# Side-chain requirements of a nanobody interface with a carrier domain

The target is a carrier domain-containing protein from Actinomycetes, possibly a single domain of it: MPDTQPTPLDLEDLRRTIAEVFCVDPGEVTDETRFVEDLGGDSLLALEVIVALEKKYTVRFAESDVRALTTLPRTYDVLADKLGAHG

The starting binder is a nanobody (VHH): EVQLLESGGGLVQPGGSLRLSCAASGRTSSISIMAWFRQAPGKERELVSEISPFRKTKYADSVKGRFTISRDNSKNTLYLQMNSLKPEDTAVYYCNAKTVVVGGLLEYWGQGTLVTVSS

Predicted structure:
């Protein structure tokens, strides 16, 4: 099996991954959607998001990072920082 | 892969305005930061402005208050509104896009569009 290219931080892939954890359509995960308040998330679903993202993007979240995993844009920014996309 | 195509450059008098556009194509949902850079004759390329996917912006001090960066994510287009243009703004302006990947950063450049500010 050929190896795939490095996984890009693709906003639509991220949206889809989060939507799968919450069992909702990707269209329900908007820029303004709050995972707990709007999707009915709890601490188990929050942990599932963390595990899914750590596995997909080969990262580890610190406790301070986890507090920011509340919306799609904030989650994107944490991942971008972890993956070293800054100058 | 991402391709970038700039447009909107030209000749303008001091105090005038121009709007630059940069159309992105390819895997555009993977684009993180987009930016405008410029390079004047005999000078190093410099950052003019950048914008995150969620519209957080940064500007070079020399252009603050005169230039406005924006992006339309639905059209995958980056804009630079340039007002109160000065001769020192004369440069080739380049569109830039960054894609974050596991293990690194990929960078894409357009071919540039010339802006000349001259009386």
């Amino acid at each position: 099996m050929p190896d795939t290219q490095p996984t890009p931080l693709d906003l639509e892939d991220l949206r889809r991954t989060i939507a799968e954890v919450f069992c909702v359509d990707p269209g329900e995960v908007t820029d303004e959607t709050r995972f707990v308040e709007d999707l009915g998330g709890d601490s188990l679903l929050a942990l599932e998001v963390i595990v899914a993202l750590e596995k997909k993007y080969t990262v580890r979240f610190a406790e301070s990072d986890v507090r920011a995993l509340t919306t799609l844009p904030r989650t994107y920014d944490v991942l971008a920082d972890k993956l070293g996309a800054h100058g | 892969e991402v391709q970038l195509l700039e447009s909107g450059g030209g000749l303008v008098q001091p105090g005038g305005s121009l709007r630059l556009s940069c159309a992105a194509s390819g895997r555009t949902s993977s684009i993180s930061i987009m930016a405008w850079f410029r390079q004047a004759p005999g000078k190093e390329r410099e950052l003019v402005s950048e914008i995150s996917p969620f519209r957080k912006t940064k500007y070079a001090d020399s252009v603050k208050g005169r230039f406005t960066i924006s992006r339309d994510n639905s059209k995958n287009t980056l804009y630079l509104q340039m007002n109160s243009l000065k001769p020192e703004d004369t440069a080739v302006y380049y569109c830039n896009a960054k894609t974050v990947v596991v293990g690194g950063l990929l960078e894409y450049w357009g071919q540039g569009t010339l802006v000349t500010v001259s009386s």

The site comprises the target's N-terminal loop, Pro6 to Asp10, the helix that follows it, and a neighbouring helical surface around Tyr76, Ala80 and Leu83. Of the nanobody's three binding loops, CDR1 lies against target Asp10 to Asp13, CDR2 covers Tyr76, and CDR3 runs along the N-terminal loop. Residues are numbered sequentially along each chain, without an antibody numbering scheme.

Every effect reported here is computed from a predicted structure of the interface, and none is measured. Each variant is built on, and compared with, the incumbent, the best design up to that point.

## CDR1 and the base of CDR3

Changing arginine 27 to tryptophan in CDR1 weakens predicted binding. In the incumbent, Arg27 rests against target Pro8 and forms salt bridges with Asp10 and Asp13, whereas the variant cannot be placed reliably. An indole ring could cover a proline but offers no positive charge to the carboxylates, which is a plausible reason for the loss.

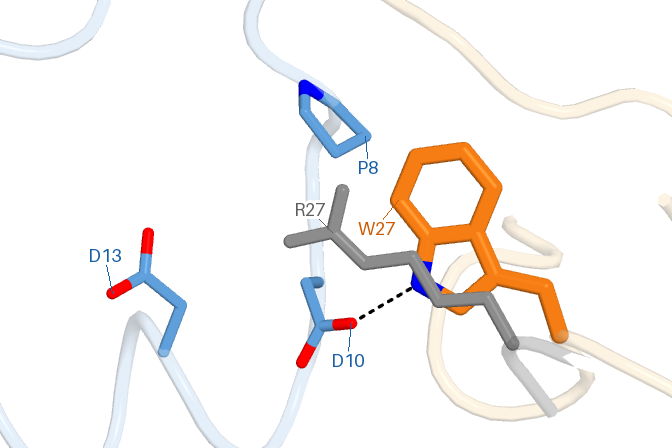
Binder arginine 27 (gray) to tryptophan (orange), with target Pro8, Asp10 and Asp13 (blue). In every panel, a dashed line is a polar contact in that particular model; only those that persist from model to model count as bonds in the text.

With threonine 99 to leucine in CDR3, the modelled interface deteriorates. Thr99 only grazes target Pro8, and the variant has no dependable binding geometry. So marginal a contact does not explain the result.

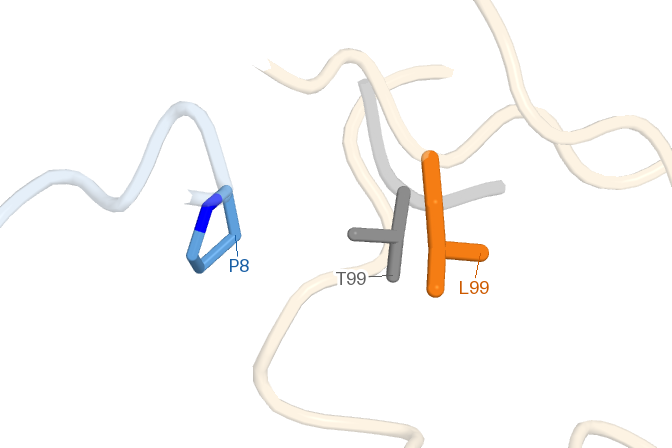
Threonine 99 to leucine, beside target Pro8.

Substituting serine 29 to tyrosine in CDR1 also gives weaker predicted binding. Ser29 hydrogen-bonds to target Asp10, pairs its backbone with that of Leu11 and lies against Glu12. The variant's placement is uncertain, but a bulky ring probably fits poorly where the binder approaches the start of a helix so closely.

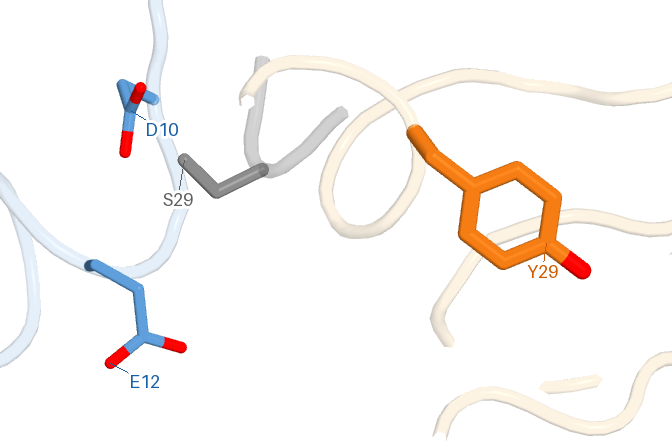
Serine 29 to tyrosine, superimposed on the incumbent's pose, with target Asp10 and Glu12.

## CDR1 and CDR2 around target Leu11 and Tyr76

Serine 29 to isoleucine, combined with phenylalanine 54 to leucine in CDR2, makes the modelled interface worse. Isoleucine lacks the hydroxyl that suits target Asp10, and leucine replaces a ring that lies against target Leu11, Asp31, Pro73 and Tyr76. No trustworthy arrangement emerges, and either substitution could be responsible.

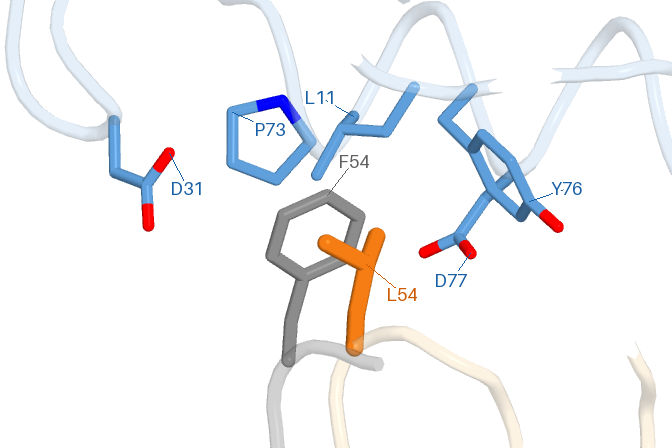
Phenylalanine 54 to leucine in the double variant, with target Leu11, Asp31, Pro73 and Tyr76.

A broader variant joins arginine 27 to glutamine, isoleucine 31 to leucine, serine 32 to leucine and proline 53 to leucine; predicted binding is weaker. Glutamine removes the charge behind the salt bridges to target Asp10 and Asp13. The other positions surround target Tyr76, which binder Ile31 brushes, Ser32 hydrogen-bonds and Pro53 leans on. Without a reliable model of the new complex, the loss cannot be apportioned.

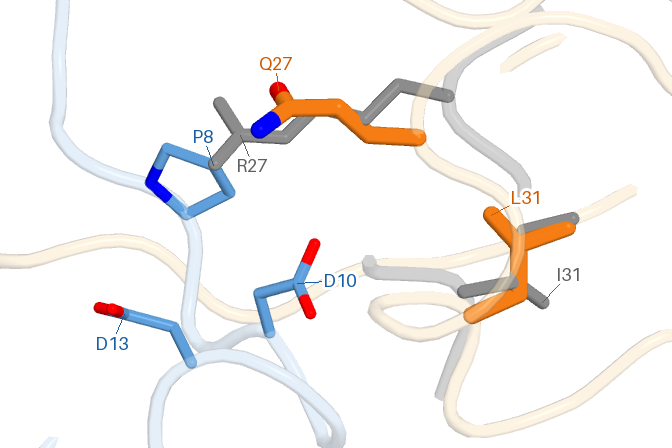
Arginine 27 to glutamine and isoleucine 31 to leucine, with target Pro8, Asp10 and Asp13.

The modelled interface deteriorates when the only change is isoleucine 31 to phenylalanine. Binder Ile31 has minimal contact with target Tyr76, so there is little direct interaction to lose. The larger ring may disturb the shape of CDR1, although the variant is too poorly positioned to show this.

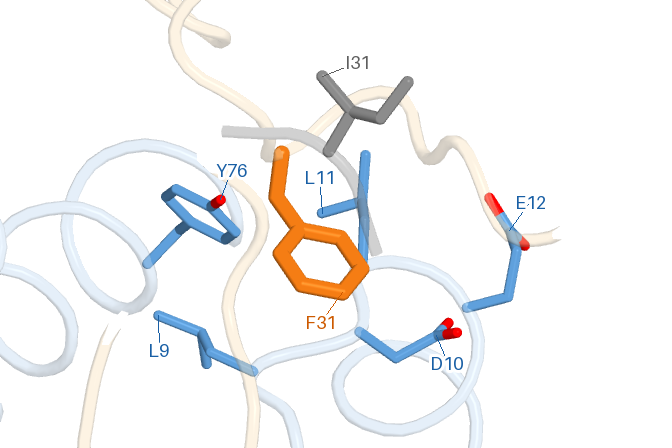
Isoleucine 31 to phenylalanine, overlaid on the incumbent's pose, with target Leu9 to Glu12 and Tyr76.

Phenylalanine 54 to leucine, now on its own, weakens predicted binding. It is therefore unfavourable even with binder Ser29 intact, and again the complex is ill defined. Leucine remains hydrophobic, but presumably lacks the broad, flat face with which phenylalanine spans target Leu11, Pro73 and Tyr76.

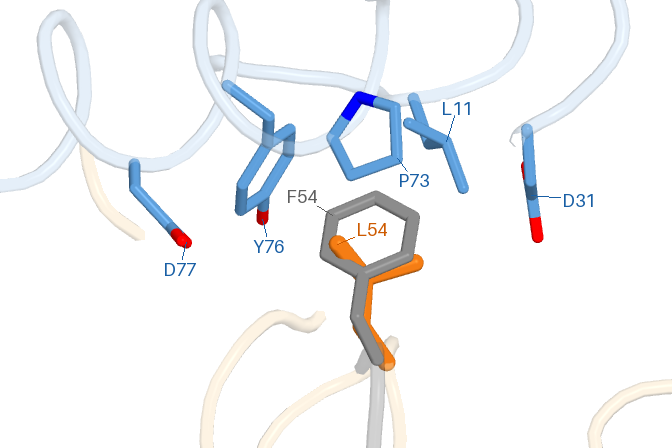
Phenylalanine 54 to leucine alone, with target Leu11, Asp31, Pro73 and Tyr76.

## CDR3 along the target's N-terminal loop

For valine 102 to threonine, predicted binding is weaker, and the starting design remains the incumbent. Val102 makes a backbone hydrogen bond with target Thr7 and sits against Thr7 and Tyr57. Threonine has nearly the same shape but exchanges a methyl group for a hydroxyl. The variant's contacts are unresolved, yet so small a change suggests that this spot prefers a nonpolar group.

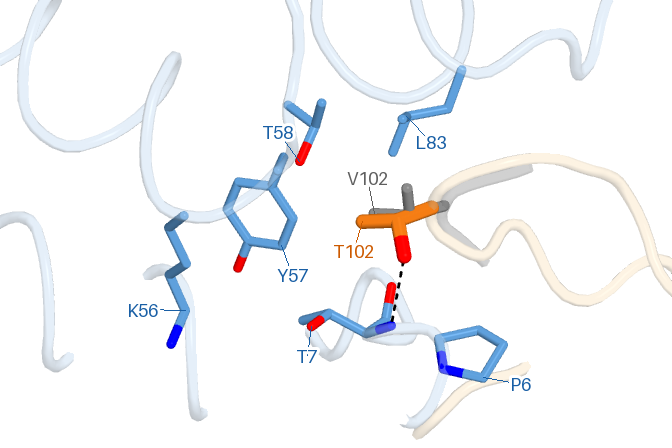
Valine 102 to threonine, with target Pro6, Thr7, Tyr57 and their neighbours.

## The target helix from Tyr76 to Leu83

Changing serine 32 to proline in CDR1 worsens the modelled interface. Ser32 hydrogen-bonds to target Tyr76, while the proline variant finds no well-defined position. Proline has neither a hydroxyl nor a backbone NH, and it restricts the loop's conformation; any of these could matter.

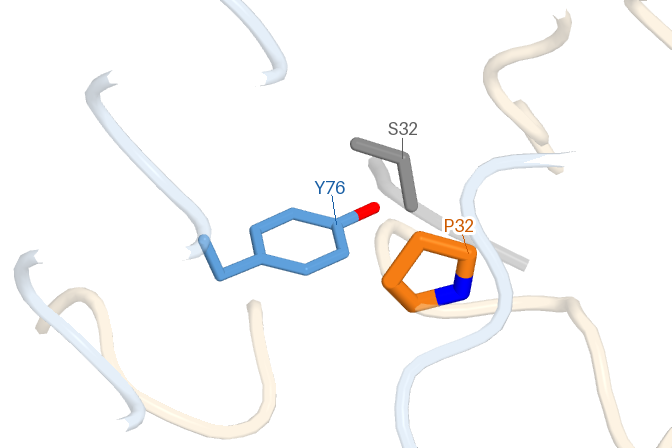
Serine 32 to proline, beside target Tyr76.

Changing serine 32 to threonine strengthens predicted binding, and this variant becomes the incumbent. Thr32 keeps the hydrogen bond to target Tyr76 and adds packing against the same residue, probably through its extra methyl group. The gain comes even though binder Val100 loses its packing against target Leu9 and Ala80, showing that a substitution in one loop can shift the contacts of another.

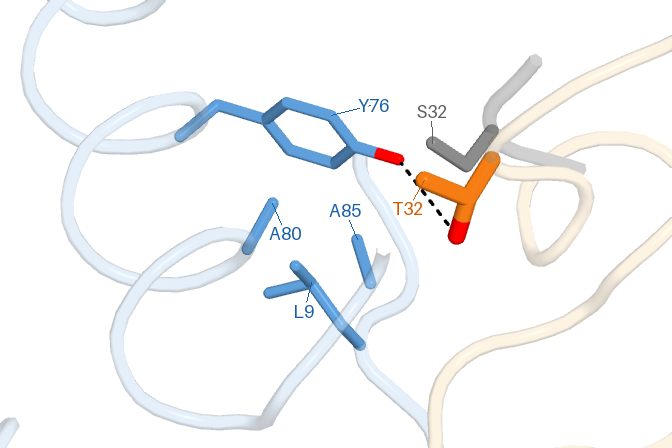
Serine 32 to threonine, with target Leu9, Tyr76, Ala80 and Ala85.

With valine 100 to leucine in CDR3, the modelled interface improves, and the substitution is carried forward. The backbone hydrogen bond to target Leu9 and the contact with Leu83 persist, while the side chain exchanges Ala85 for Ala80. Leucine extends one carbon further than valine, which may seat it better on this nonpolar face of the helix.

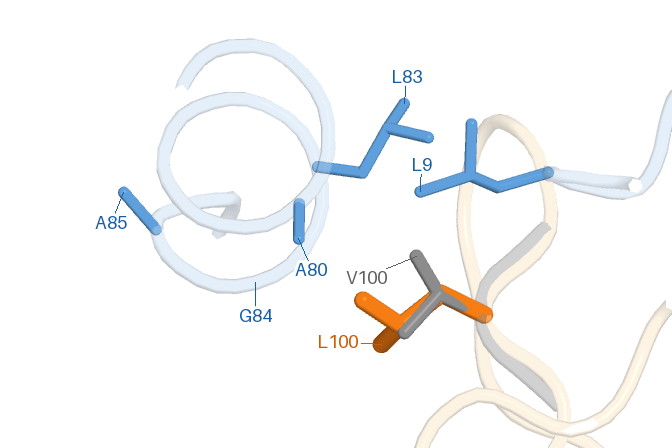
Valine 100 to leucine, with target Leu9, Ala80, Leu83, Gly84 and Ala85.

## The centre and rim of the interface

Serine 29 to threonine, phenylalanine 54 to proline, arginine 55 to lysine and glycine 103 to glutamate together make predicted binding far weaker. In the incumbent, Ser29 bonds to target Asp10 and Leu11, and Phe54 covers target Leu11, Pro73 and Tyr76. Binder Arg55 has no consistent partner, and Gly103 merely skims target His86. The variant cannot be positioned with confidence. Loss of the aromatic ring is a reasonable suspect, given the earlier leucine result, but is not isolated here.

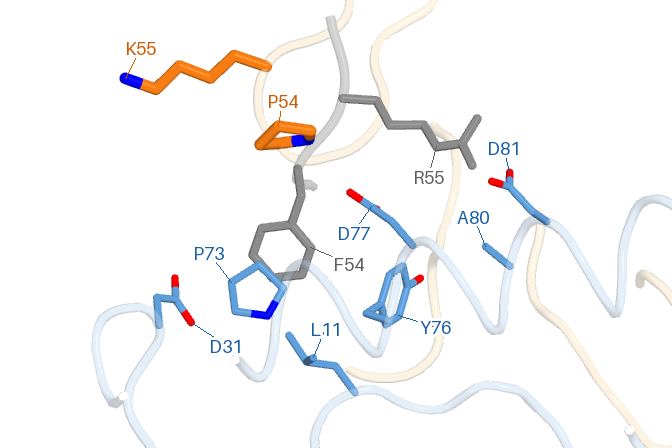
Phenylalanine 54 to proline and arginine 55 to lysine, overlaid on the incumbent's pose, with target Leu11, Pro73, Tyr76 and nearby residues.

The modelled interface deteriorates sharply with serine 30 to arginine and leucine 100 to tryptophan. Ser30 lies against target Asp10, and Leu100 against target Ala80 and Leu83; with the replacements, no credible complex is obtained. Arginine beside an aspartate might seem attractive, but both new side chains are much larger and either may crowd the site.

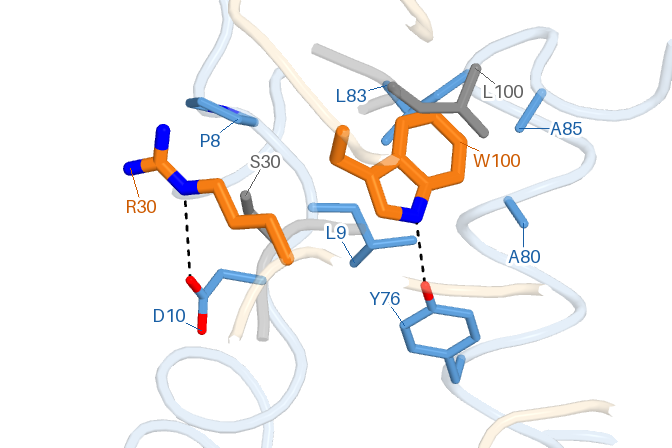
Leucine 100 to tryptophan and serine 30 to arginine, with target residues including Leu9, Asp10, Ala80 and Leu83.

Serine 30 to alanine, threonine 32 to glutamine, threonine 99 to valine and leucine 105 to lysine give stronger predicted binding, and all four enter the incumbent. Ala30 meets target Asp10 as serine did, so that contact needs no hydroxyl. Thr32 by now only grazes target Leu9 and Tyr76, and Gln32 touches Tyr76 and Ala80 just as lightly. Binder position 99 still brushes target Pro8, and position 105 has no stable partner before or after. These small differences do not account for the gain.

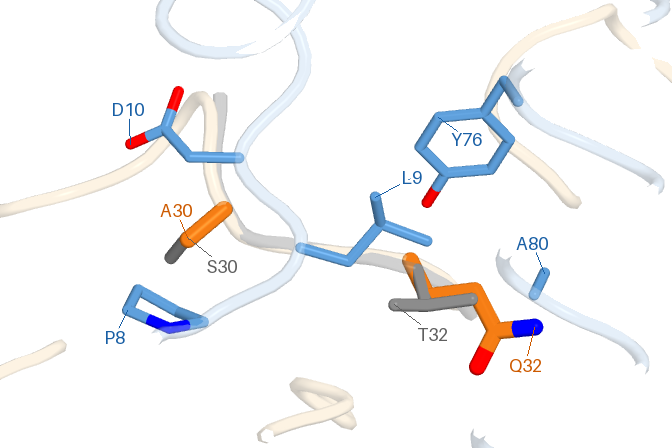
Serine 30 to alanine and threonine 32 to glutamine, with target Pro8, Leu9, Asp10, Tyr76 and Ala80.

When phenylalanine 54 to tyrosine is paired with leucine 100 to alanine, predicted binding is much weaker. Tyr54 retains target Pro73 and Tyr76 but loses Leu11. Ala100 keeps the backbone hydrogen bond to target Leu9 and its contact with Leu83, but no longer packs against Leu9 or Ala80. Both positions give up hydrophobic contact, which probably underlies the decline, although their shares cannot be separated.

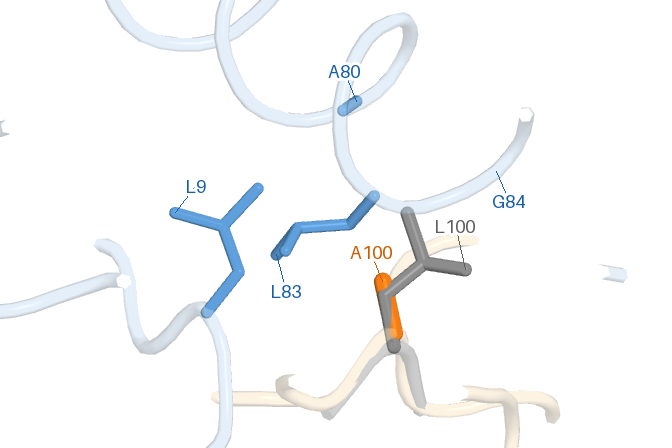
Leucine 100 to alanine, with target Leu9, Ala80, Leu83 and Gly84.

Proline 53 to valine in CDR2, with glutamate 107 to aspartate in CDR3, improves the modelled interface, and both are retained. Val53 rests on target Tyr76 as proline did, while neither acidic residue at binder position 107 engages the target consistently. Valine might fit the ring better or relax the loop, but the contacts reveal no cause and neither substitution is tested alone.

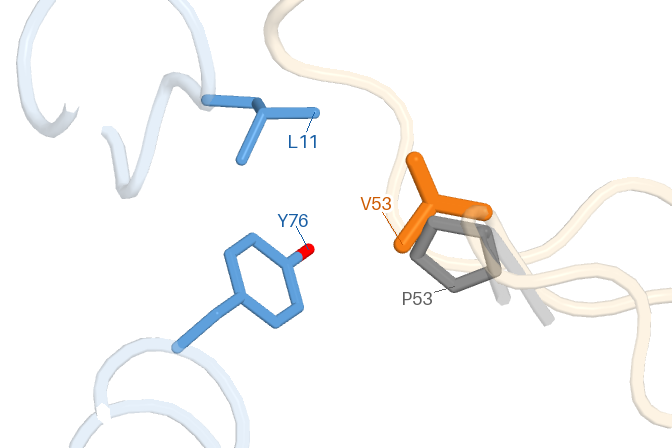
Proline 53 to valine, with target Leu11 and Tyr76.

Leucine 100 to phenylalanine, with valine 101 to threonine, leaves predicted binding far weaker, so the incumbent stands. Phe100 preserves the backbone hydrogen bond to target Leu9 and the contact with Ala80, but loses the packing against Leu9. Val101 lies along target Pro6, Thr7 and Pro8, whereas Thr101 keeps only Pro8. A rigid ring may fit less well than leucine, and a hydroxyl may suit the proline-rich stretch poorly; either or both could contribute.

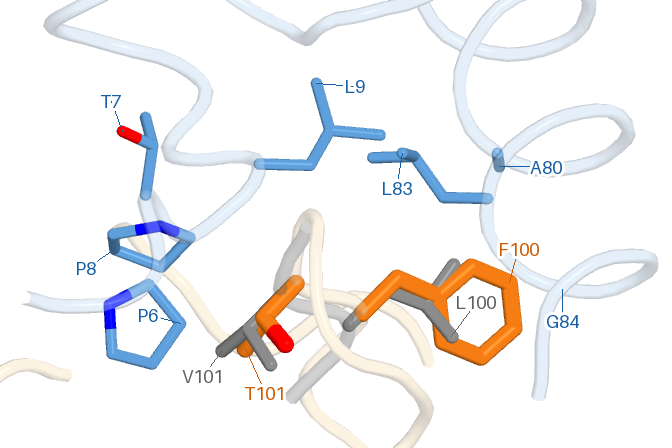
Leucine 100 to phenylalanine and valine 101 to threonine, with target Pro6 to Leu9, Ala80, Leu83 and Gly84.

## The interface as a whole

The best design overall is: EVQLLESGGGLVQPGGSLRLSCAASGRTSAIQIMAWFRQAPGKERELVSEISVFRKTKYADSVKGRFTISRDNSKNTLYLQMNSLKPEDTAVYYCNAKVLVVGGKLDYWGQGTLVTVSS

It differs from the start by Ala30, Gln32, Val53, Val99, Leu100, Lys105 and Asp107. Its predicted binding is far stronger, and its interface is modelled with confidence. In this complex, binder Gln32 lies against target Tyr76, and binder Lys105 reaches target Gly84.

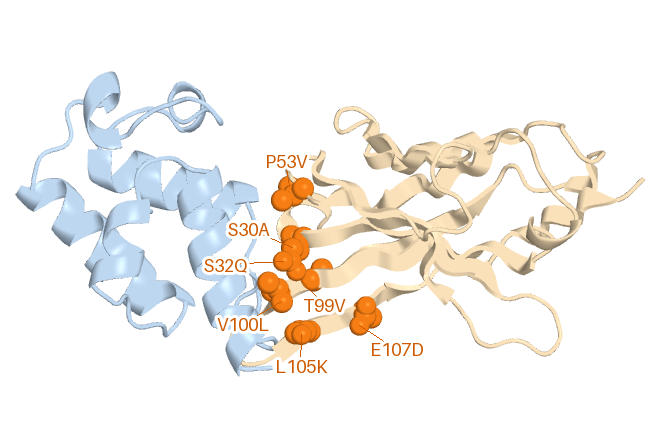
The final complex, with the target in pale blue, the binder in pale orange and side chains that differ from the start as orange spheres.

At the target's acidic patch, Asp10 to Asp13, the predictions favour a positive side chain at binder position 27, a small hydrogen-bonding serine at 29 and a small residue at 30. Around target Tyr76 they favour phenylalanine at binder position 54, with a compact nonpolar neighbour at 53. At position 32, threonine is preferred to serine, and glutamine is accommodated as part of a favourable combination.

Along the target's N-terminal loop, the favoured binder makes backbone hydrogen bonds from positions 100 and 102 and presents aliphatic side chains: leucine at 100, between target Leu9 and Ala80, and valines at 101 and 102.

The predictions argue against the large aromatics tried at binder positions 27, 29 and 31, proline at 32, leucine at 54 or 99, and threonine at 102. Alanine or an aromatic ring at 100 and threonine at 101 also appear unfavourable, with less certainty, since each occurs only alongside another substitution.